Engineer: What is the target?

Analyst: A DUF1090 domain-containing protein from Pectobacteriaceae, possibly just one domain of it. The site is a helical surface mixing charged and polar side chains with small hydrophobic patches.

Engineer: The target sequence is: MKIHYLITAILLIFSGNVLAQTENTQGGCLQKEQDIQRQIDQARKHDNQQRVKGLERALTEVKSHCTDAGLAAKQQNKIADKRAEVSERQRELNESKQKGDPQKILKREQKLAEAEQELQALEKNK

The starting antibody Fv is: VH: EVQLVESGGGLVQPGGSLRLSCAASGFNIDVYRMHWVRQAPGQGLEWVAYIHDLVGFPSYADSVKGRFTISADTSKNTAYLQMNSLRAEDTAVYYCARFTPRIVKGLAGYSADYWGQGTLVTVSS VL: DIQMTQSPSSLSASVGDRVTITCRASQSIYNYLAWYQQKPGKAPKLLIYSANTLQSGVPSRFSGSRSGTDFTLTISSLQPEDFATYYCQQEGSSYYGWTFGQGTKVEIK

Predicted structure:
Amino acid sequence: MKIHYLITAILLIFSGNVLAQTENTQGGCLQKEQDIQRQIDQARKHDNQQRVKGLERALTEVKSHCTDAGLAAKQQNKIADKRAEVSERQRELNESKQKGDPQKILKREQKLAEAEQELQALEKNK
Amino acid sequence: EVQLVESGGGLVQPGGSLRLSCAASGFNIDVYRMHWVRQAPGQGLEWVAYIHDLVGFPSYADSVKGRFTISADTSKNTAYLQMNSLRAEDTAVYYCARFTPRIVKGLAGYSADYWGQGTLVTVSS
Amino acid sequence: DIQMTQSPSSLSASVGDRVTITCRASQSIYNYLAWYQQKPGKAPKLLIYSANTLQSGVPSRFSGSRSGTDFTLTISSLQPEDFATYYCQQEGSSYYGWTFGQGTKVEIK
Repeated sequence: MKIHYLITAILLIFSGNVLAQTENTQGGCLQKEQDIQRQIDQARKHDNQQRVKGLERALTEVKSHCTDAGLAAKQQNKIADKRAEVSERQRELNESKQKGDPQKILKREQKLAEAEQELQALEKNK
Repeated sequence: EVQLVESGGGLVQPGGSLRLSCAASGFNIDVYRMHWVRQAPGQGLEWVAYIHDLVGFPSYADSVKGRFTISADTSKNTAYLQMNSLRAEDTAVYYCARFTPRIVKGLAGYSADYWGQGTLVTVSS
Repeated sequence: DIQMTQSPSSLSASVGDRVTITCRASQSIYNYLAWYQQKPGKAPKLLIYSANTLQSGVPSRFSGSRSGTDFTLTISSLQPEDFATYYCQQEGSSYYGWTFGQGTKVEIK
């Protein structure tokens, strides 16, 4: 019987100062809008009307629902999920060391290193 | 910018204790492997210990097992090396280092991309 | 238990010389080898990782190569600031451990 763990996203409640941060040149909702607009412009230049329609819906969604607090929460959720993955890979490695199978140990070390590298990348991009 | 600053070195008698600190800035220590590497006067580099604080599993060189304890405090972004039952052969400059995974063709290795400037420990009667 | 045997233990060279330092692993470590430079009174500095990948900010006169279990650090044209001791390190894991070569001191004539 497999047990599936649902990792519930933990919402970080920011103080009332979050709204004042949207102007500070960080990538954020404005960057997302500008990136989508550039893609719309490119799709129109190539006369790809289906892509334009899809991108216009995406732009409307960003304008209506994107907040910089929401983007920060999504990044924190990705970080929390990857931290949990690193912990799981370490646990699996420890189990394989107890059994002494060199091929499993090396494979588990590789999986741990991959998760560590991904977590480090997420921390840099926050 | 990434920085590592060691402190806590000094002169101690054989059998004594010292606690070294490694204060990190520019990154979160619990997502990296934090290592101690030492260098006896006129000698080469010797690995001492590491901790991956996220999972709390330290590892030690045989020469220090049972005497040294590595730990970390994420709230202070600082790693520690508690050194007990010190011996003359423990005399060295102690460096802390941040090790980064290197993945080539599905295999993994680790090497230090940042080092502190070191702190001198002298064990002498 | 992976031993790293570094040679020579020291060498003297002139500015502009091509300098070669060798490190041998006691068993296969694939490309998992790093090279460090250490100047007197200073911490080590990473030069090369994964046998042949140059760390950011390191001059292109430094290069690394591998042939089987033999690894080579090359300085194509030695500069006055390259006076230092060089260490290789097998990029081990919790399974293989972490070991350094004994070091090679490079002296400028």

How should I read the positions and results?

Analyst: Numbering is sequential along each chain. Binder residues carry HC or LC, for heavy or light chain, and unlabelled residues are the target's. All structures and outcomes here are model predictions, and experiments might disagree. Each trial is compared with the best design so far, the incumbent.

Engineer: What does HC D53S/V55T do?

Analyst: It gives a predicted gain, so both replacements carry forward. In CDR-H2, HC Val55 lies against Ser87 and Gln90, while threonine keeps only Gln90. Its similar shape and added hydroxyl may suit that polar neighbour. HC position 53 has no stable target contact either way, and HC Asp30 now sits near the like-charged Glu123. Neither replacement can be credited alone.

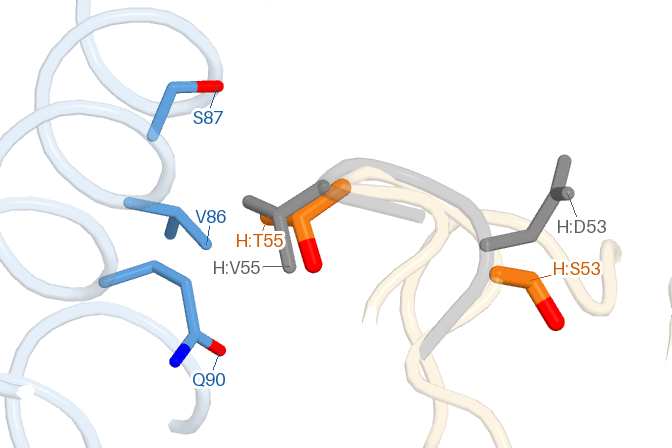
HC D53S/V55T near target Val86, Ser87 and Gln90, with old side chains gray, new ones orange and target residues blue. Dashes in these pictures mark polar contacts in a single prediction; the text goes by what most predictions agree on, which may be fewer bonds.

Engineer: And HC L54F/T55S with LC S93G?

Analyst: A large predicted loss. HC Leu54 covers Arg83 and Val86, but phenylalanine retains only Arg83. HC Ser55 trades Gln90 for Ser87. In CDR-L3, LC Gly93 only grazes Glu109, where serine rested, and LC Ser94 loses its hydrogen bond to Lys97. The fit seems to loosen in both loops.

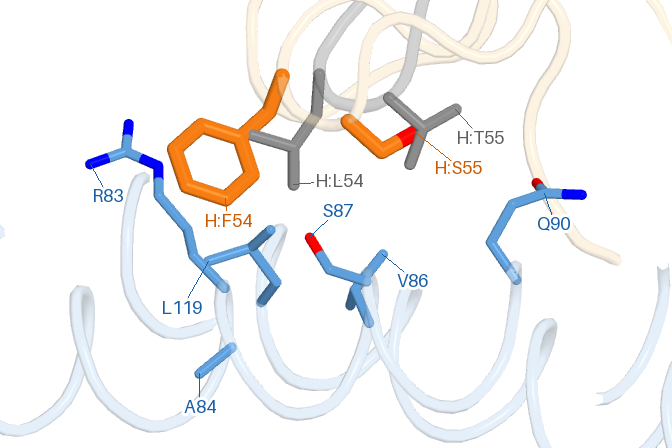
HC L54F/T55S beside target Arg83, Val86, Ser87 and Gln90.

Engineer: What about HC T100I/Y110R in CDR-H3?

Analyst: It underperforms badly in silico, with no reliable pose. In the incumbent, HC Thr100 hydrogen-bonds to Gln120, and HC Tyr110 lies against Ala113 and Glu116, hydrogen-bonding to the latter. Arginine could complement Glu116 in principle, but may replace the ring's packing poorly.

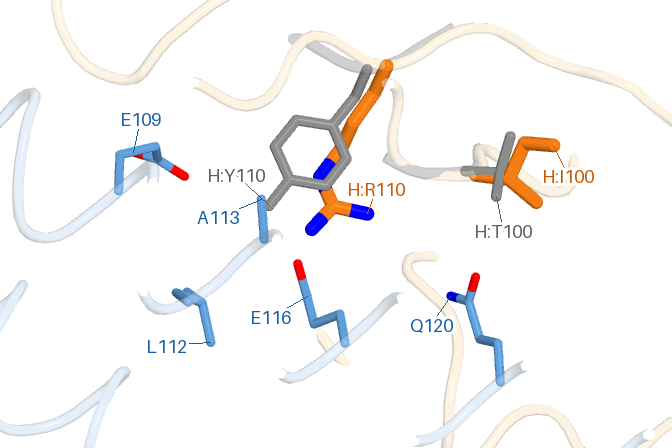
HC T100I/Y110R overlaid on the incumbent's pose, near target Ala113, Glu116 and Gln120.

Engineer: How does HC Y32L with LC Y95F fare?

Analyst: It is expected to reduce affinity sharply. In CDR-H1, HC Leu32 still meets Gln120, but neighbouring HC Val31 loses its backbone hydrogen bond to that residue. LC Phe95 keeps the tyrosine's contacts with Ile105 and Leu106 and adds Pro102. The lost bond is a plausible cause, though the replacements aren't separated.

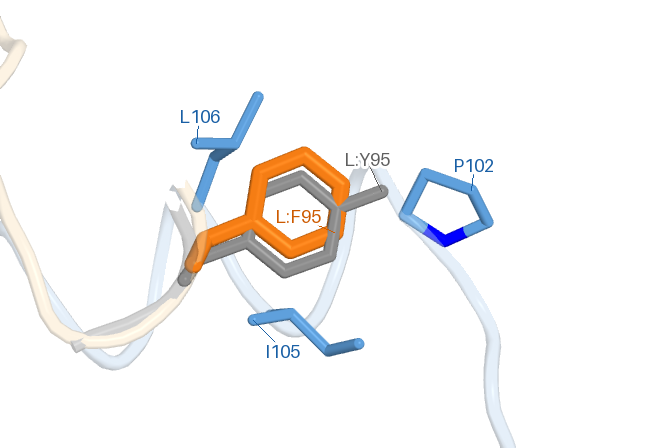
LC Y95F beside target Pro102, Ile105 and Leu106.

Engineer: What happens with HC I103T/G106A and LC S94A?

Analyst: The predicted loss is large, and the complex cannot be modelled confidently. HC Ile103 spans Ala113, Glu114 and Gln117, while HC Gly106 brushes Gln110. LC Ser94 hydrogen-bonds to Lys97 and Glu109. Alanine lacks its hydroxyl, and threonine at HC position 103 offers less hydrophobic surface, so either could matter.

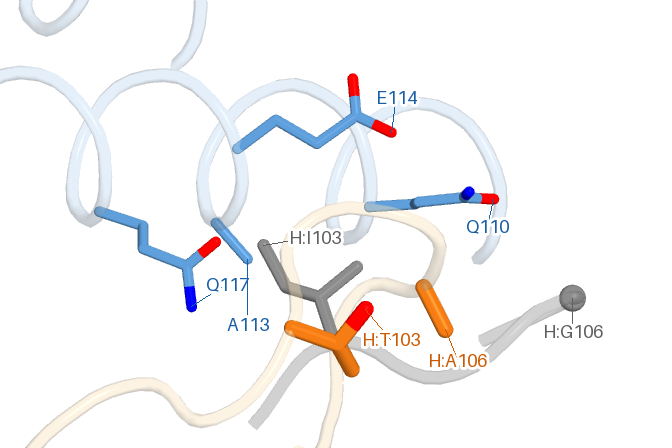
HC I103T/G106A on the incumbent's pose, near target Gln110, Ala113, Glu114 and Gln117.

Engineer: And HC R33Y/F57Y with LC Y96V?

Analyst: That underperforms in silico. HC Arg33 forms salt bridges to Glu109 and Glu116, which neutral tyrosine only skims. HC Tyr57 keeps Asn94 but drops Gln90, and LC Val96 no longer reaches Leu106. The HC Val31 bond to Gln120 also goes. Removing a positive charge between two acids probably contributes.

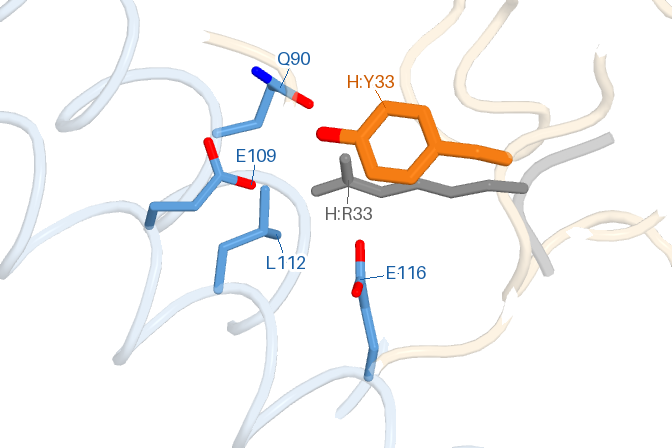
HC R33Y among target Gln90, Glu109, Leu112 and Glu116.

Engineer: What does HC A108S/Y110F give?

Analyst: A predicted loss. HC position 108 rests on Gln110 as either alanine or serine. HC Phe110 keeps Ala113 but gives up the tyrosine's packing and hydrogen bond with Glu116, while HC Thr55 gains a hydrogen bond to Gln90. This pair can't show which replacement is responsible.

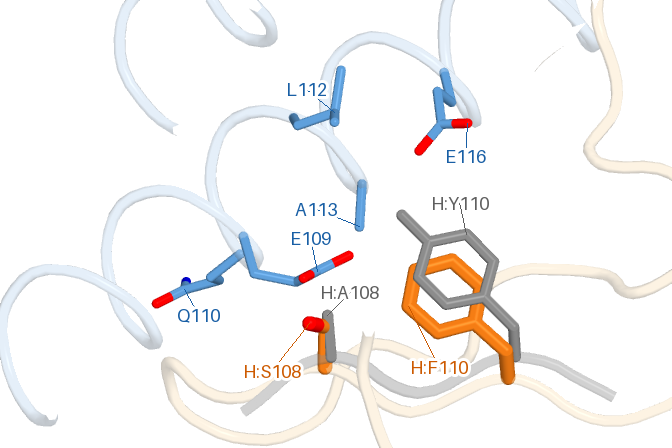
HC A108S/Y110F near target Gln110, Ala113 and Glu116.

Engineer: How about HC V31A/Y110F with LC S93Y?

Analyst: Affinity is expected to fall. HC Ala31 keeps Leu119 and the backbone bond to Gln120 but loses valine's contact with Glu123. HC Phe110 touches Ala113 and Glu116 without a hydrogen bond. LC Tyr93 shifts from Glu109 to Leu106, while LC Tyr96 loses Leu106 and LC Ser94 loses its Lys97 bond. The added ring may disturb CDR-L3.

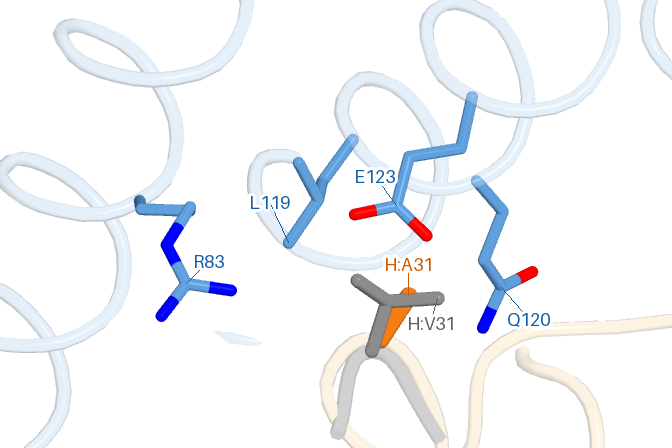
HC V31A beside target Arg83, Leu119, Gln120 and Glu123.

Engineer: And HC L54I/Y110P with LC Y95F?

Analyst: It underperforms heavily in silico and yields no dependable pose. Proline removes the ring that lay against Ala113 and Glu116 and constrains the backbone, making it a plausible culprit. Isoleucine also changes the shape facing Arg83 and Val86, and LC Phe95 drops a hydroxyl near Ile105 and Leu106.

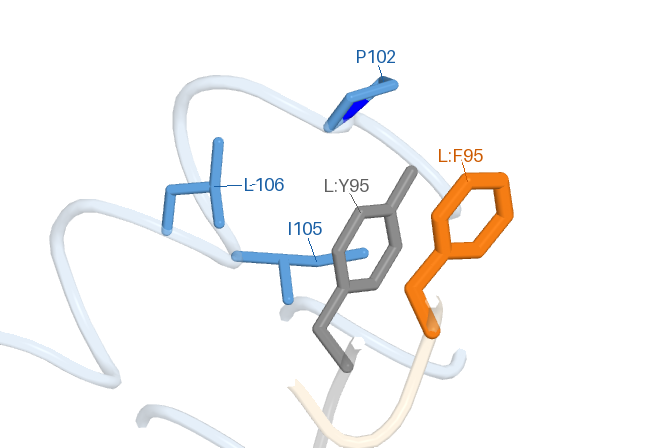
LC Y95F on the incumbent's pose, near target Pro102, Ile105 and Leu106.

Engineer: What comes of HC I103Y with LC S93K/S94Q?

Analyst: A steep predicted loss, with the binder's placement uncertain. All three side chains grow: one against Ala113, Glu114 and Gln117, and two beside Glu109. Lysine's charge might suit that glutamate, but these close contacts may leave little room.

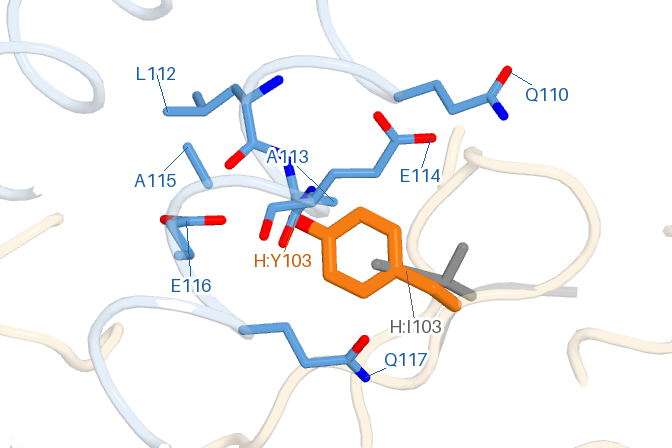
HC I103Y on the incumbent's pose, near target Ala113, Glu114 and Gln117.

Engineer: What about HC F57Y/P101E/L107F?

Analyst: This is expected to reduce affinity greatly, and no trustworthy pose emerges. HC Pro101 sits against Ala113, Gln117 and Gln120. Glutamate there removes a rigid ring and brings negative charge toward an acidic helix, which may be costly. The other replacements enlarge HC Phe57, on Gln90 and Asn94, and HC Leu107, on Leu106.

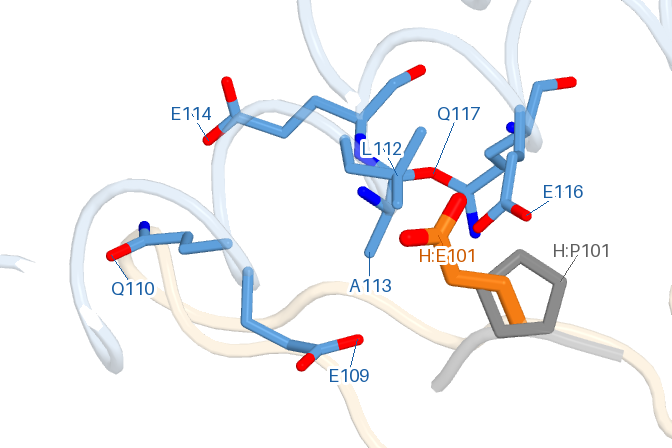
HC P101E on the incumbent's pose, near target Ala113, Glu114, Glu116 and Gln117.

Engineer: How does HC Y32L with LC S93H/S94L compare?

Analyst: It shows a large predicted loss. LC Leu94 contacts Leu93 and Glu109 but lacks serine's hydrogen bonds. LC His93 leaves Glu109 and hardly reaches Leu106. HC Leu32 keeps Gln120, yet the HC Val31 backbone bond disappears again, suggesting that tyrosine helps position this loop.

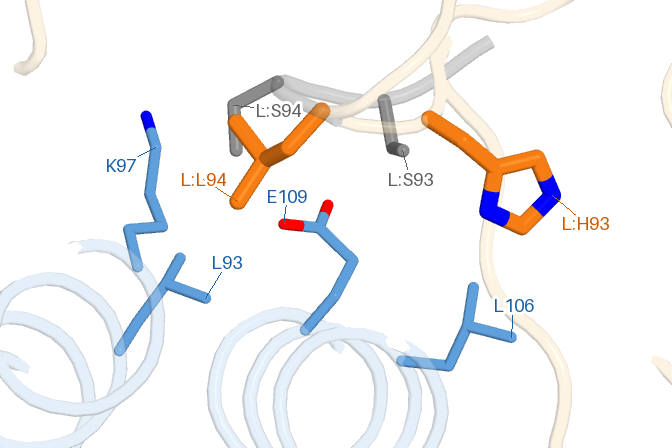
LC S93H/S94L among target Leu93, Lys97, Leu106 and Glu109.

Engineer: And HC G106A with LC S94R?

Analyst: In silico, it underperforms. HC Ala106 brushes Gln110 much as glycine does. LC Arg94 forms no salt bridge with Glu109, exchanging serine's hydrogen bonds for glancing contacts. LC Ser93 also loses Glu109, and LC Tyr96 loses Leu106. Opposite charge appears insufficient without the right geometry.

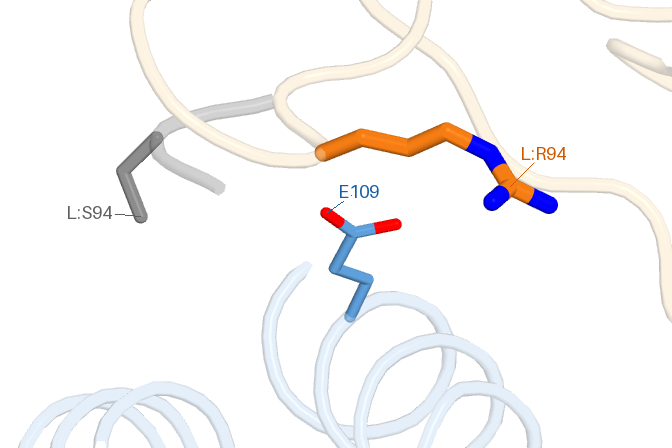
LC S94R near target Glu109, with the old binder overlaid on the new pose.

Engineer: What does HC R33S/L54W/T55V do?

Analyst: Affinity is expected to drop substantially. HC Ser33 forfeits both salt bridges. HC Trp54 leaves Arg83 and Val86 and just grazes Ser87, while HC Val55 keeps Gln90. HC Tyr110 also loses its packing against Ala113 and Glu116. A new backbone bond from HC Pro101 to Gln117 apparently cannot compensate.

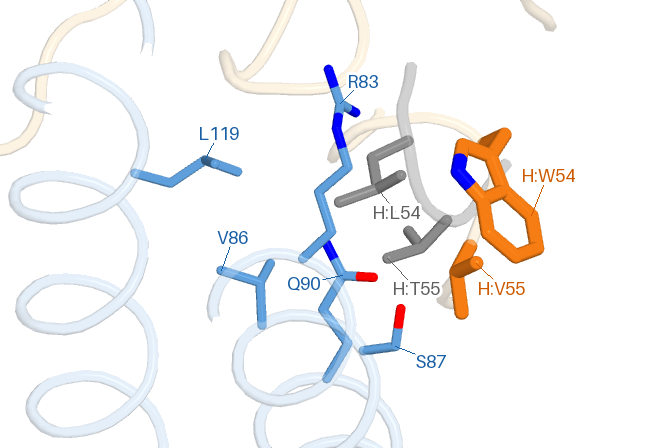
HC L54W/T55V near target Arg83, Val86, Ser87 and Gln90.

Engineer: What about HC V31D with LC S94N?

Analyst: The result is a predicted loss. HC Asp31 keeps valine's contacts and adds a salt bridge to Arg83, but lies near the like-charged Glu123, as HC Asp30 did before. LC Asn94 touches Lys97 and retains only the backbone bond to Glu109. Losing serine's side-chain bonds may outweigh the new bridge.

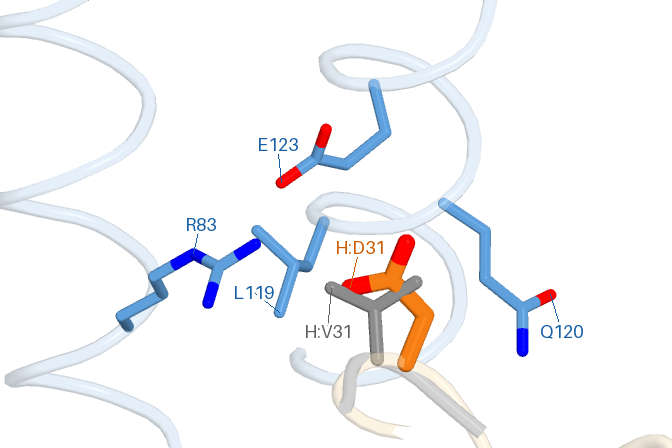
HC V31D among target Arg83, Leu119, Gln120 and Glu123.

Engineer: And HC T100V/I103V/Y110F?

Analyst: It outperforms the incumbent in silico, and all three replacements carry forward. HC Val100 gives up the hydrogen bond to Gln120, while HC Val103 keeps all of isoleucine's partners. HC Phe110 loses its Glu116 interactions and lies against Glu109 and Ala113. HC Thr55 gains a bond to Gln90, and LC Ser93 loses Glu109. These contacts don't clearly explain the gain. Since HC Y110F also appears in two losing trials, context likely matters.

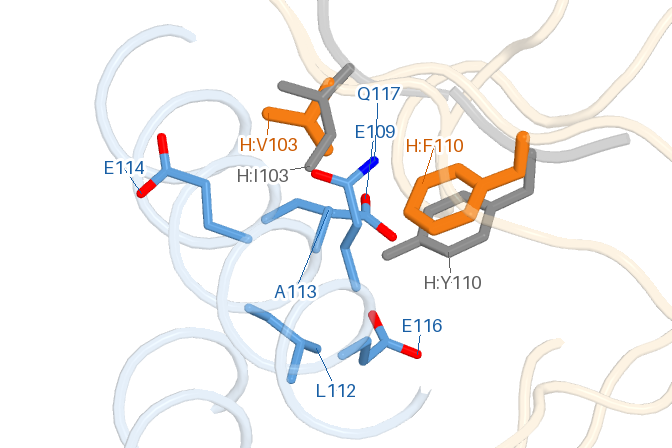
HC I103V/Y110F near target Glu109, Ala113, Glu114, Glu116 and Gln117.

Engineer: How does HC R33K with LC G92L fare?

Analyst: Against the new incumbent, the predicted loss is large. HC Lys33 bridges to Glu116 alone, whereas arginine's broad guanidinium group also reaches Glu109. LC position 92 has no stable target contact either way, though leucine could distort the loop. Also lost are HC Ala108 against Gln110, HC Phe110 against Glu109, and the LC Ser94 bond to Lys97.

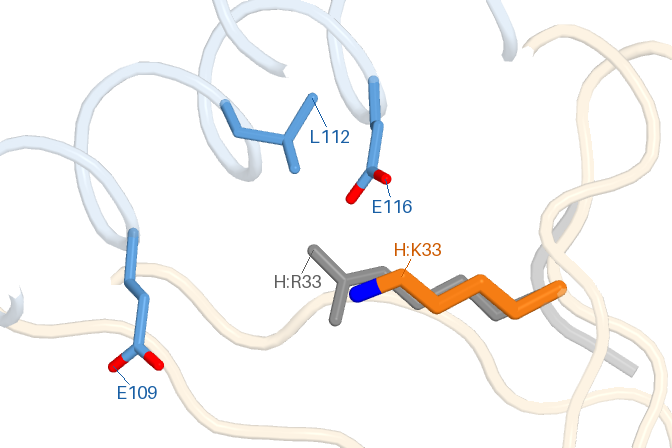
HC R33K beside target Glu109, Leu112 and Glu116.

Engineer: Which design is best overall?

Analyst: The one carrying HC D53S/V55T/T100V/I103V/Y110F, with the light chain unchanged. It outperforms the start in silico, and its predicted interface is moderately confident.

Its sequence is: VH: EVQLVESGGGLVQPGGSLRLSCAASGFNIDVYRMHWVRQAPGQGLEWVAYIHSLTGFPSYADSVKGRFTISADTSKNTAYLQMNSLRAEDTAVYYCARFVPRVVKGLAGFSADYWGQGTLVTVSS VL: DIQMTQSPSSLSASVGDRVTITCRASQSIYNYLAWYQQKPGKAPKLLIYSANTLQSGVPSRFSGSRSGTDFTLTISSLQPEDFATYYCQQEGSSYYGWTFGQGTKVEIK

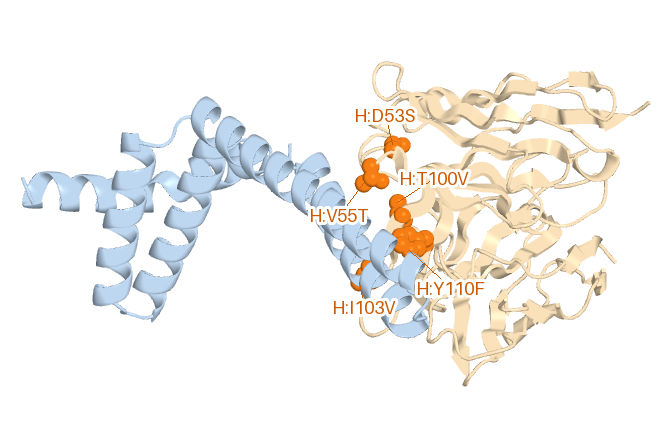
The final complex, with the target pale blue, the binder pale orange and side chains that differ from the start as orange spheres.

Engineer: So what does this target want from a binder?

Analyst: The predictions favor HC Arg33 bridging Glu109 and Glu116, and the small hydroxyl of LC Ser94 bonding to Lys97 and Glu109. Every variant replacing either underperforms, though always alongside other replacements.

Around those anchors, they favor compact nonpolar side chains, HC Pro101 and HC Val103, over Ala113 and Gln117, with an aromatic ring at HC position 110. HC Leu54 suits Arg83 and Val86, and polar HC Thr55 suits Gln90. HC Val31 and HC Tyr32 hold the region around Gln120, while LC Tyr95 and LC Tyr96 cover the hydrophobic patch of Pro102, Ile105 and Leu106.

The predictions argue against large rings at HC position 54, bulk at LC positions 93 and 94, and charges added merely because an opposite charge is nearby. They favor modest changes of size or polarity in CDR-H2 and CDR-H3 that leave the anchors intact.